# Fitting a minibinder to a Chloroflexota aspartyl protease

The surface to be covered on this aspartyl protease from Chloroflexota spans several strands, the edge of a helix and the loop that ends the chain. Our binder is a helical protein of 92 residues. All structures and binding outcomes here are computational predictions, not experimental measurements.

Target: MGVTYARGSITGKSGSRPYEFLVDTGATWLSIPPADIGVLELEALGRNAPITTPNGVFYLPLYRADGVLEGVPFSTYLVEAYIPIVGYRLLQDLGFVVDVLEERIALRTEWLGNLP

Starting binder: SKEIEKVKEELKIAIKKLAKREPRMAVGLQYAVNQTHEAYVNGELDEHVYHMHDFPVSYVAENAGKFSEESKKIIALILALIMELIELYAAQ

This is the structural model for those sequences.
């Protein structure tokens, strides 16, 4: 029985920290623990993200982050969570697929050069 | 808009060229292009310029030893073209 993880890092004003992100396509957002947001000094966007749960919608602050996901550099937004999570938004935006059998994410590149 | 289409064509060529040698870097750069376009069509470009327009350019500097001189030239060209695209979109 396998849980899929992806390796990466998050960089803020105060440095970088490596992570093993839980791959969770049921989650929308990239997430790291709130203590790490403070230590890295991530820039708060001044906006909130809606988080839908069975008990309703609540809101969490968005933070800007630079990072790397399996060797792909990016700038995006993240929210706090109890554990590091990579949600579907970033996976979709970078073109990763989840291989549940191999317990890894894999990069698809055939879309490169197809500009909107 | 003729200028926008020219920049897009140059971006396509450069991204495909980079992808042969540095596919992960090419993905990250195309993500920045796609986010710029999305901001433009949604009327949010000013916000992206101030908050989320940046590719992590420090990543290139911090990892320069991983890239050949040819790859670094292509990366620099793509970054310059992204900035030109942002300026062209903002002028619309």
């Amino acid at each position: 029985m396998g849980v899929t993880y992806a390796r990466g890092s998050i960089t803020g004003k105060s440095g970088s920290r490596p992570y093993e992100f839980l791959v969770d396509t049921g989650a929308t957002w990239l997430s790291i623990p709130p203590a790490d947001i403070g230590v890295l000094e991530l820039e708060a966007l001044g906006r909130n993200a809606p988080i839908t749960t069975p008990n309703g919608v609540f809101y969490l602050p968005l933070y800007r982050a630079d990072g790397v996901l399996e060797g792909v550099p990016f700038s995006t937004y993240l929210v706090e969570a109890y554990i590091p999570i990579v949600g579907y938004r970033l996976l979709q935006d970078l073109g990763f697929v989840v291989d549940v059998l191999e317990e890894r994410i894999a990069l698809r590149t055939e879309w490169l050069g197809n500009l909107p | 808009s003729k200028e926008i289409e020219k920049v897009k064509e140059e971006l396509k060529i450069a991204i495909k060229k980079l992808a042969k040698r540095e596919p992960r870097m090419a993905v990250g750069l195309q993500y920045a292009v796609n986010q710029t376009h999305e901001a433009y069509v949604n009327g949010e470009l000013d916000e992206h310029v101030y908050h989320m327009h940046d590719f992590p350019v420090s990543y290139v500097a911090e990892n320069a030893g991983k890239f050949s001189e040819e790859s670094k030239k292509i990366i620099a060209l793509i970054l310059a073209l992204i900035m030109e695209l942002i300026e062209l979109y903002a002028a619309q």

Each round mutates the current lead, initially the starting binder. Residues belong to the binder unless marked as the target's.

## Round 1

Problem: Might the V27L/Y31K variant be expected to bind more poorly?

Solution: Yes, far poorer binding is expected. On helix 2, V27 nestles among target V72, L94, L107, W111 and L112, while Y31 lies against target F74, D93 and L94 and hydrogen-bonds to target T76. The variant cannot be placed reliably. Extra bulk or a charge may disrupt this largely hydrophobic patch.

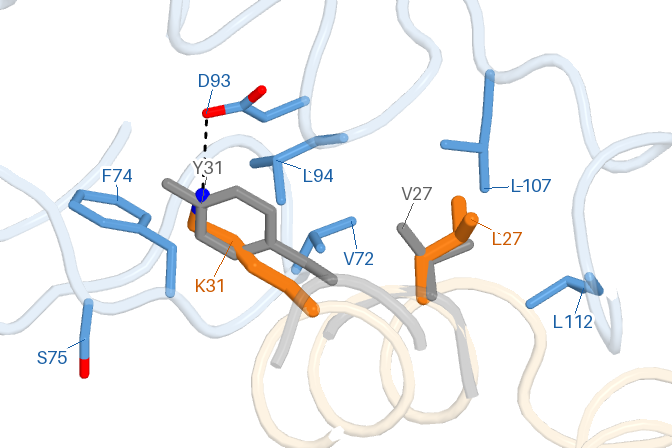
V27L and Y31K near target V72, F74, L94 and L107, with old side chains gray, new ones orange and target residues blue. Each close-up shows one of several predicted models, with close polar atoms joined by dashes; the discussion ignores those that don't recur across predictions.

## Round 2

Problem: Is this binder improved by K12I/H37S?

Solution: It appears not; predicted binding worsens. On helix 1, I12 keeps lysine's contact with target G113 and adds target L115. However, the small S37 on helix 2 loses target P116, and I15 leaves target L112. These losses may outweigh the gains.

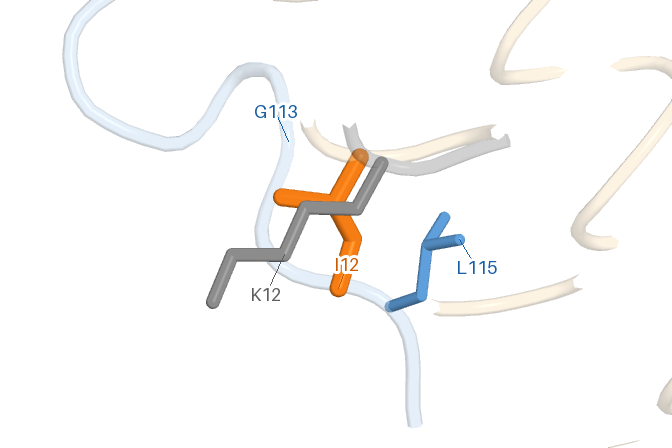
K12I beside target G113 and L115.

## Round 3

Problem: My budget covers only variants that improve binding. Does K12L/N34P qualify?

Solution: It doesn't; predicted binding drops sharply. K12 rests on target G113 and N34 only grazes target W111 and P116, yet the variant has no dependable binding position. Proline lacks a backbone NH and could distort helix 2, though K12L may contribute.

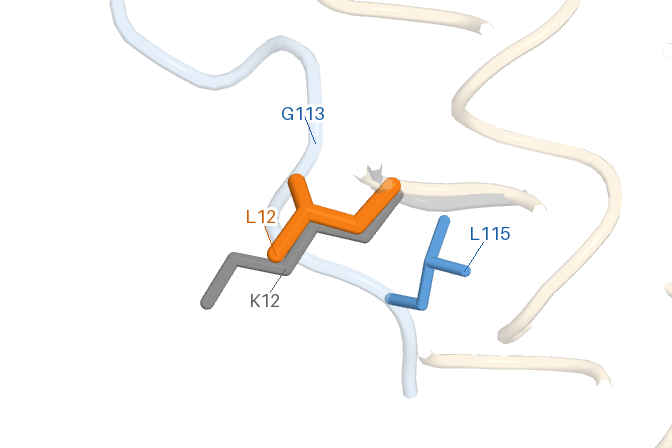
K12L near target G113 and L115, with the variant overlaid on the earlier pose.

## Round 4

Problem: Would ordering Q30S/F55T give me a better binder?

Solution: No, a much worse one is predicted. Q30 on helix 2 lies along target W111, L112 and L115 and hydrogen-bonds to the backbone of target G113 and N114. Serine seems too short to do this. On helix 3, T55 trades phenylalanine's contact with target P73 for target F74 and a hydrogen bond to target D66.

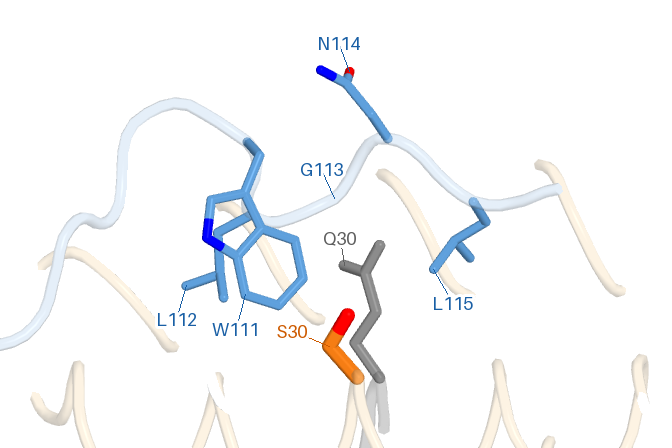
Q30S beside target W111, L112, G113, N114 and L115.

## Round 5

Problem: Evaluate D54Y/F55T: better, worse or equivalent?

Solution: Worse, by prediction. D54 on helix 3 only brushes target S75, and tyrosine finds no lasting partner. T55 again hydrogen-bonds to target D66 and touches target P73 and F74. The contacts leave the decline unexplained.

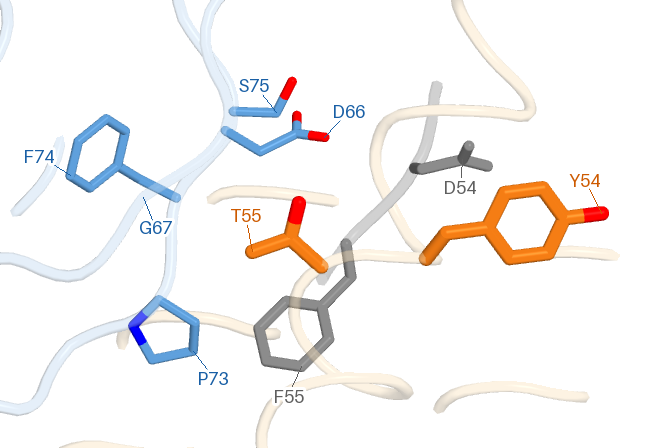
D54Y and F55T near target D66, P73, F74 and S75, with the old binder overlaid on the new pose.

## Round 6

Problem: Tag the K8G/L11I variant as better, worse or a tie.

Solution: Worse is the prediction. G8 loses lysine's hydrogen bond to the backbone of target P116, and I11 loses leucine's contact with target L115. Helix 1 probably holds the target's tail less well, and glycine may also loosen the helix.

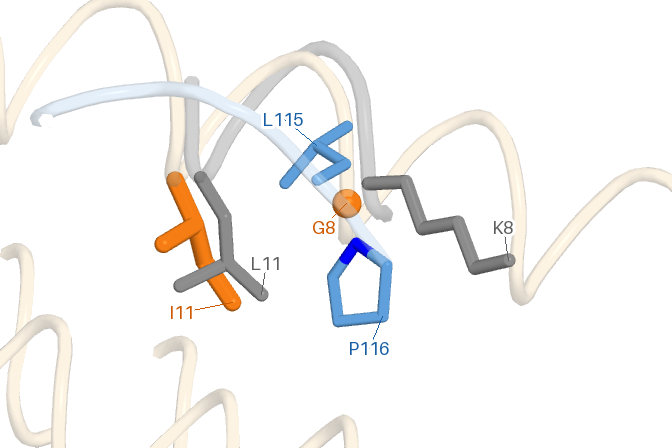
K8G and L11I near target L115 and P116.

## Round 7

Problem: Might Q35R/H37L be expected to weaken binding?

Solution: Yes, a large loss is expected. On helix 2, Q35 skims target D93, whereas arginine skims target S75, T76 and Y77. L37 keeps histidine's contact with target P116. Such small contact changes do not explain the loss.

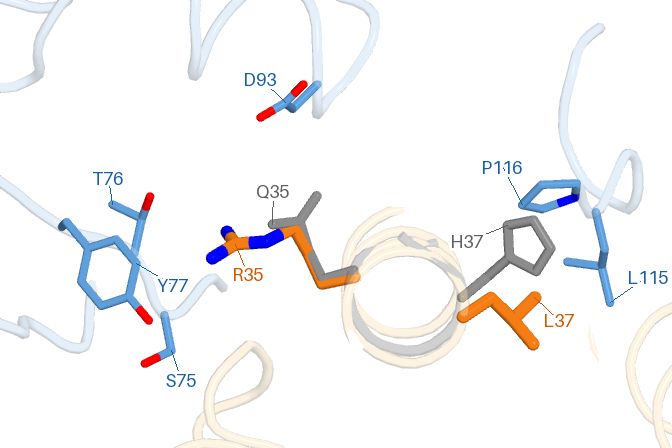
Q35R and H37L near target S75, T76, Y77, D93 and P116.

## Round 8

Problem: Does R24K improve this binder?

Solution: It appears so; predicted binding rises. On helix 2, lysine keeps arginine's hydrogen bond to the backbone of target E70 and its contacts with target G71 and V72, and now also packs against that glutamate. The slimmer positive side chain may fit this loop better. Elsewhere, H48 gains target Y77, while V27 and Q30 lose target W111. This variant becomes the current lead.

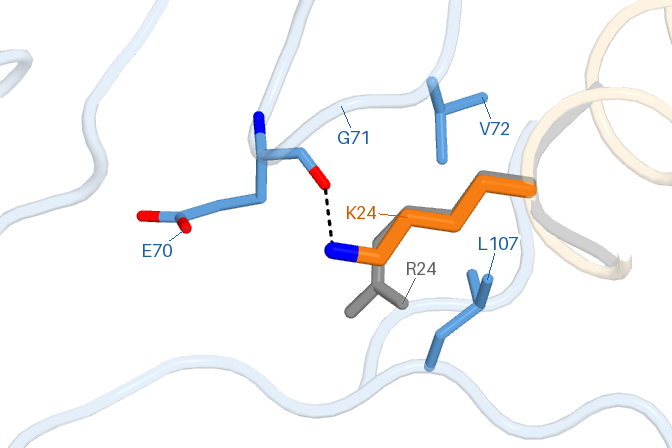
R24K beside target E70, G71 and V72.

## Round 9

Problem: Does H37Y/H48N qualify for a budget reserved for better binders?

Solution: It doesn't; predicted binding is about flat. Y37 still touches target P116. On helix 3, N48 keeps histidine's hydrogen bond to target R64 but sheds its packing against target R64 and Y77, which may therefore be dispensable. The current lead stays.

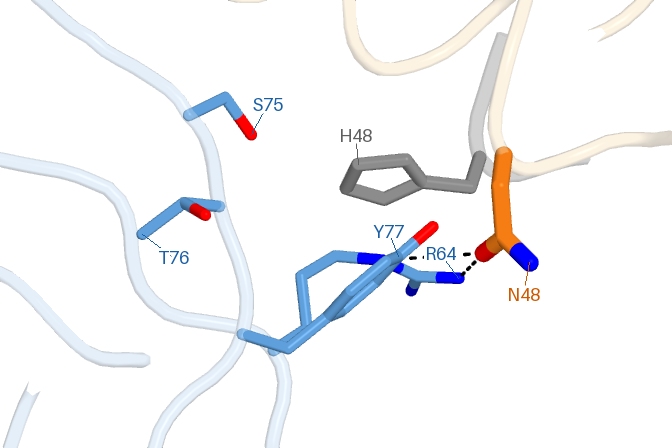
H48N near target R64 and Y77.

## Round 10

Problem: Would ordering H37Y alone give me a better binder?

Solution: No, an equivalent one is predicted. Either ring can rest on target P116. Together with the previous round, this suggests that H48N is also roughly neutral.

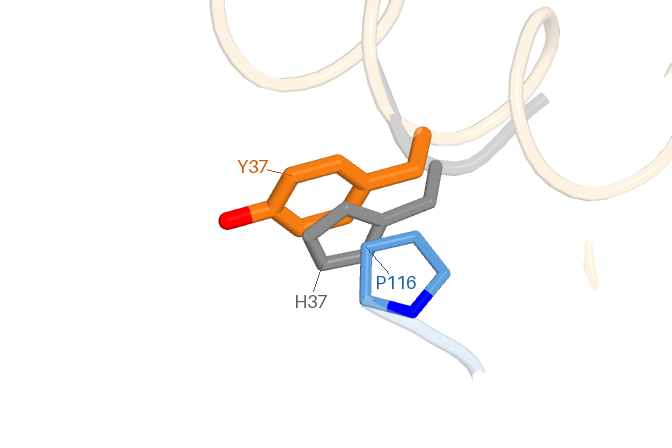
H37Y beside target P116.

## Round 11

Problem: Is Q35K/F55R better, worse or equivalent?

Solution: Much worse, as modeled. K35 turns a glancing contact with target D93 into a salt bridge, but approaches the positive target R89. In the current lead, F55 covers target D66, P73, F74 and S75; arginine keeps only the first. Repulsion and lost aromatic packing could both contribute.

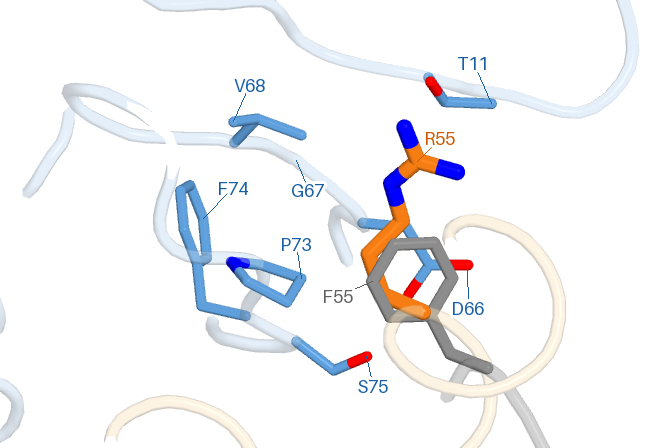
F55R near target D66, P73, F74 and S75.

## Round 12

Problem: Which tag suits M25I: better, worse or tie?

Solution: Worse, in the model. Both side chains touch target P73 from helix 2, but H48 loses packing against target R64 and Y77, and H51 loses its hydrogen bond to target D66. The stiffer, branched isoleucine may shift neighboring helix 3.

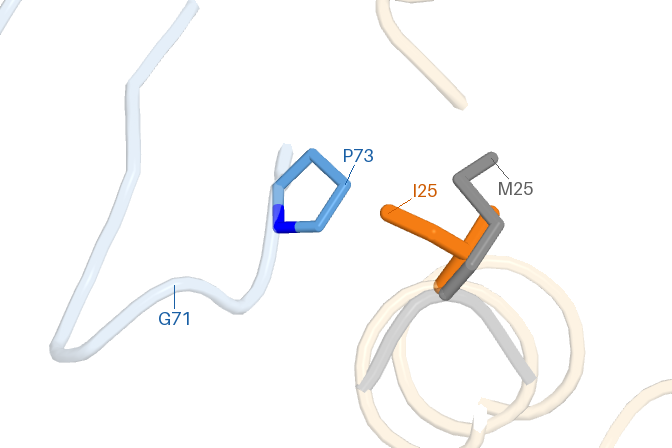
M25I near target G71 and P73.

## Round 13

Problem: Might the I15Y/V27L variant be expected to bind more poorly?

Solution: Yes, it is predicted to bind far more poorly. Y15 on helix 1 swaps target L112 for target G113 and L115, while K12 and K16 lose that glycine. L27 keeps target V72, L107 and L112 but loses target L94. Either larger side chain may crowd this patch.

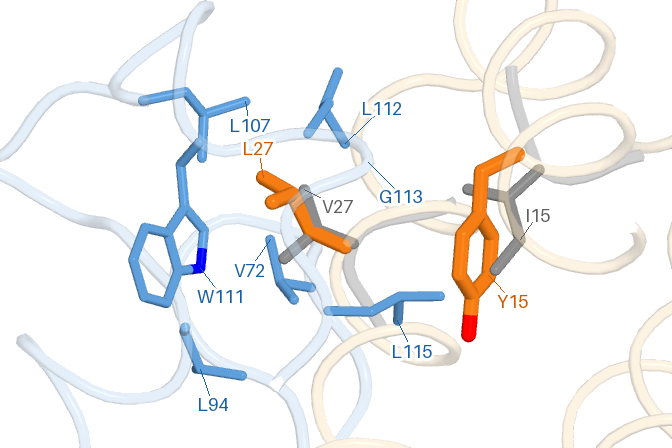
I15Y and V27L near target V72, L94, L107, L112, G113 and L115.

## Round 14

Problem: Is this binder improved by Y31E?

Solution: It appears not; predicted binding falls steeply. Y31 packs against target F74, D93 and L94 and hydrogen-bonds to target T76 and the backbone of target S75. With glutamate, no convincing complex emerges. The variant with lysine here fares similarly, suggesting that the site favors an uncharged ring.

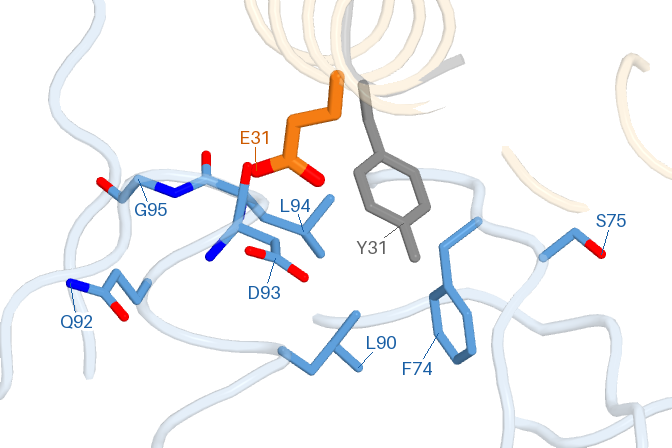
Y31E near target F74, S75, D93 and L94, with the variant overlaid on the earlier pose.

## Round 15

Problem: If I pay only for improved binding, does I15V/A19V qualify?

Solution: It doesn't; predicted binding goes down. On helix 1, V15 retains target L112, and V19 packs against target T109 and L112, where alanine hardly reaches. Yet H48 and H51 lose packing against target R64 and D66, respectively. Perhaps gains on one side unsettle the other.

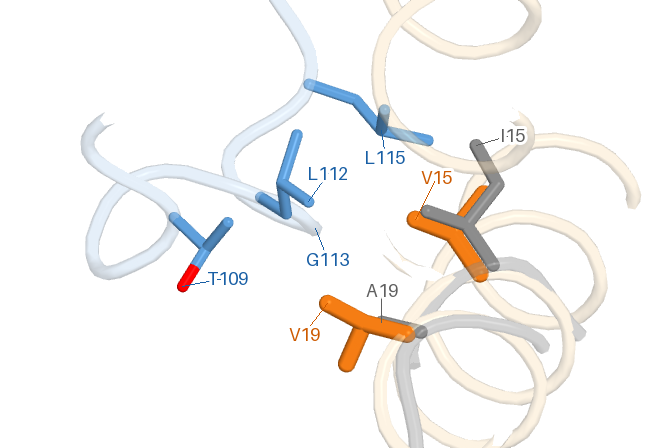
I15V and A19V near target T109 and L112.

## Round 16

Problem: Would ordering H48N/P56F give me a better binder?

Solution: Yes, a better one is predicted. N48 again keeps just the hydrogen bond to target R64. P56 has no persistent target contact in the current lead, whereas F56 packs against target P73, and removing proline may steady helix 3. Since H48N seems neutral earlier, P56F is the likelier cause, though it is never tried alone. Both mutations are kept, even with E38 now near the like-charged target D93.

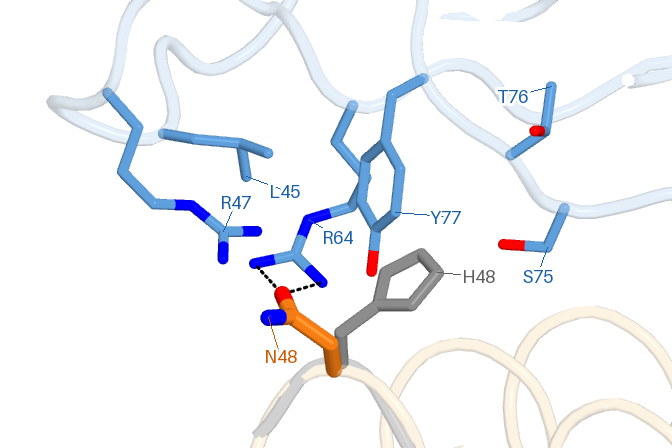
H48N near target R47, R64 and Y77.

## What this target wants

The best design carries R24K, H48N and P56F, and is predicted to bind far better than the starting binder, with a confidently modeled interface.

Final binder: SKEIEKVKEELKIAIKKLAKREPKMAVGLQYAVNQTHEAYVNGELDENVYHMHDFFVSYVAENAGKFSEESKKIIALILALIMELIELYAAQ

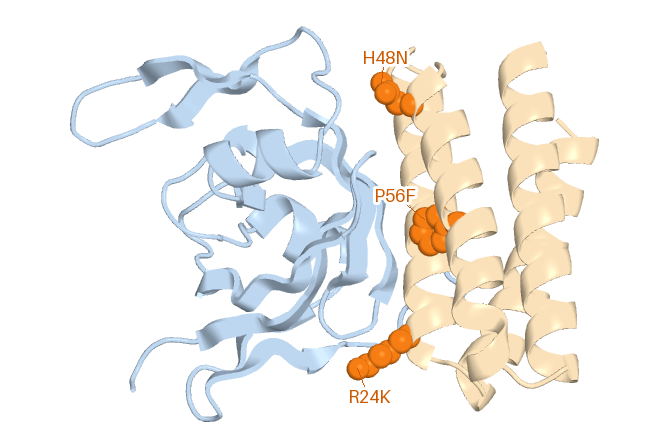
The final complex, with the target pale blue, the binder pale orange and the mutated side chains as orange spheres.

On helix 2, the predictions favor a compact hydrophobic V27 against target V72, L107 and L112, and an aromatic Y31 against target F74 and L94. Around these, they favor K24 at the target E70 loop and a long, polar Q30 reaching the backbone of the target's tail, which K8, K12, I15 and K16 meet from helix 1.

They also favor flexible M25 and aromatic F55 and F56 around target P73, with hydrogen bonds from N48 and H51 to target R64 and D66. Position 37 accepts histidine or tyrosine.

They argue most directly against glutamate at 31 and isoleucine at 25. On the weaker evidence of paired mutations, they also discourage extra bulk at 15 or 27, serine at 30, positive charge at 31 or 35, losing the ring at 55, and introducing glycine or proline into the helices.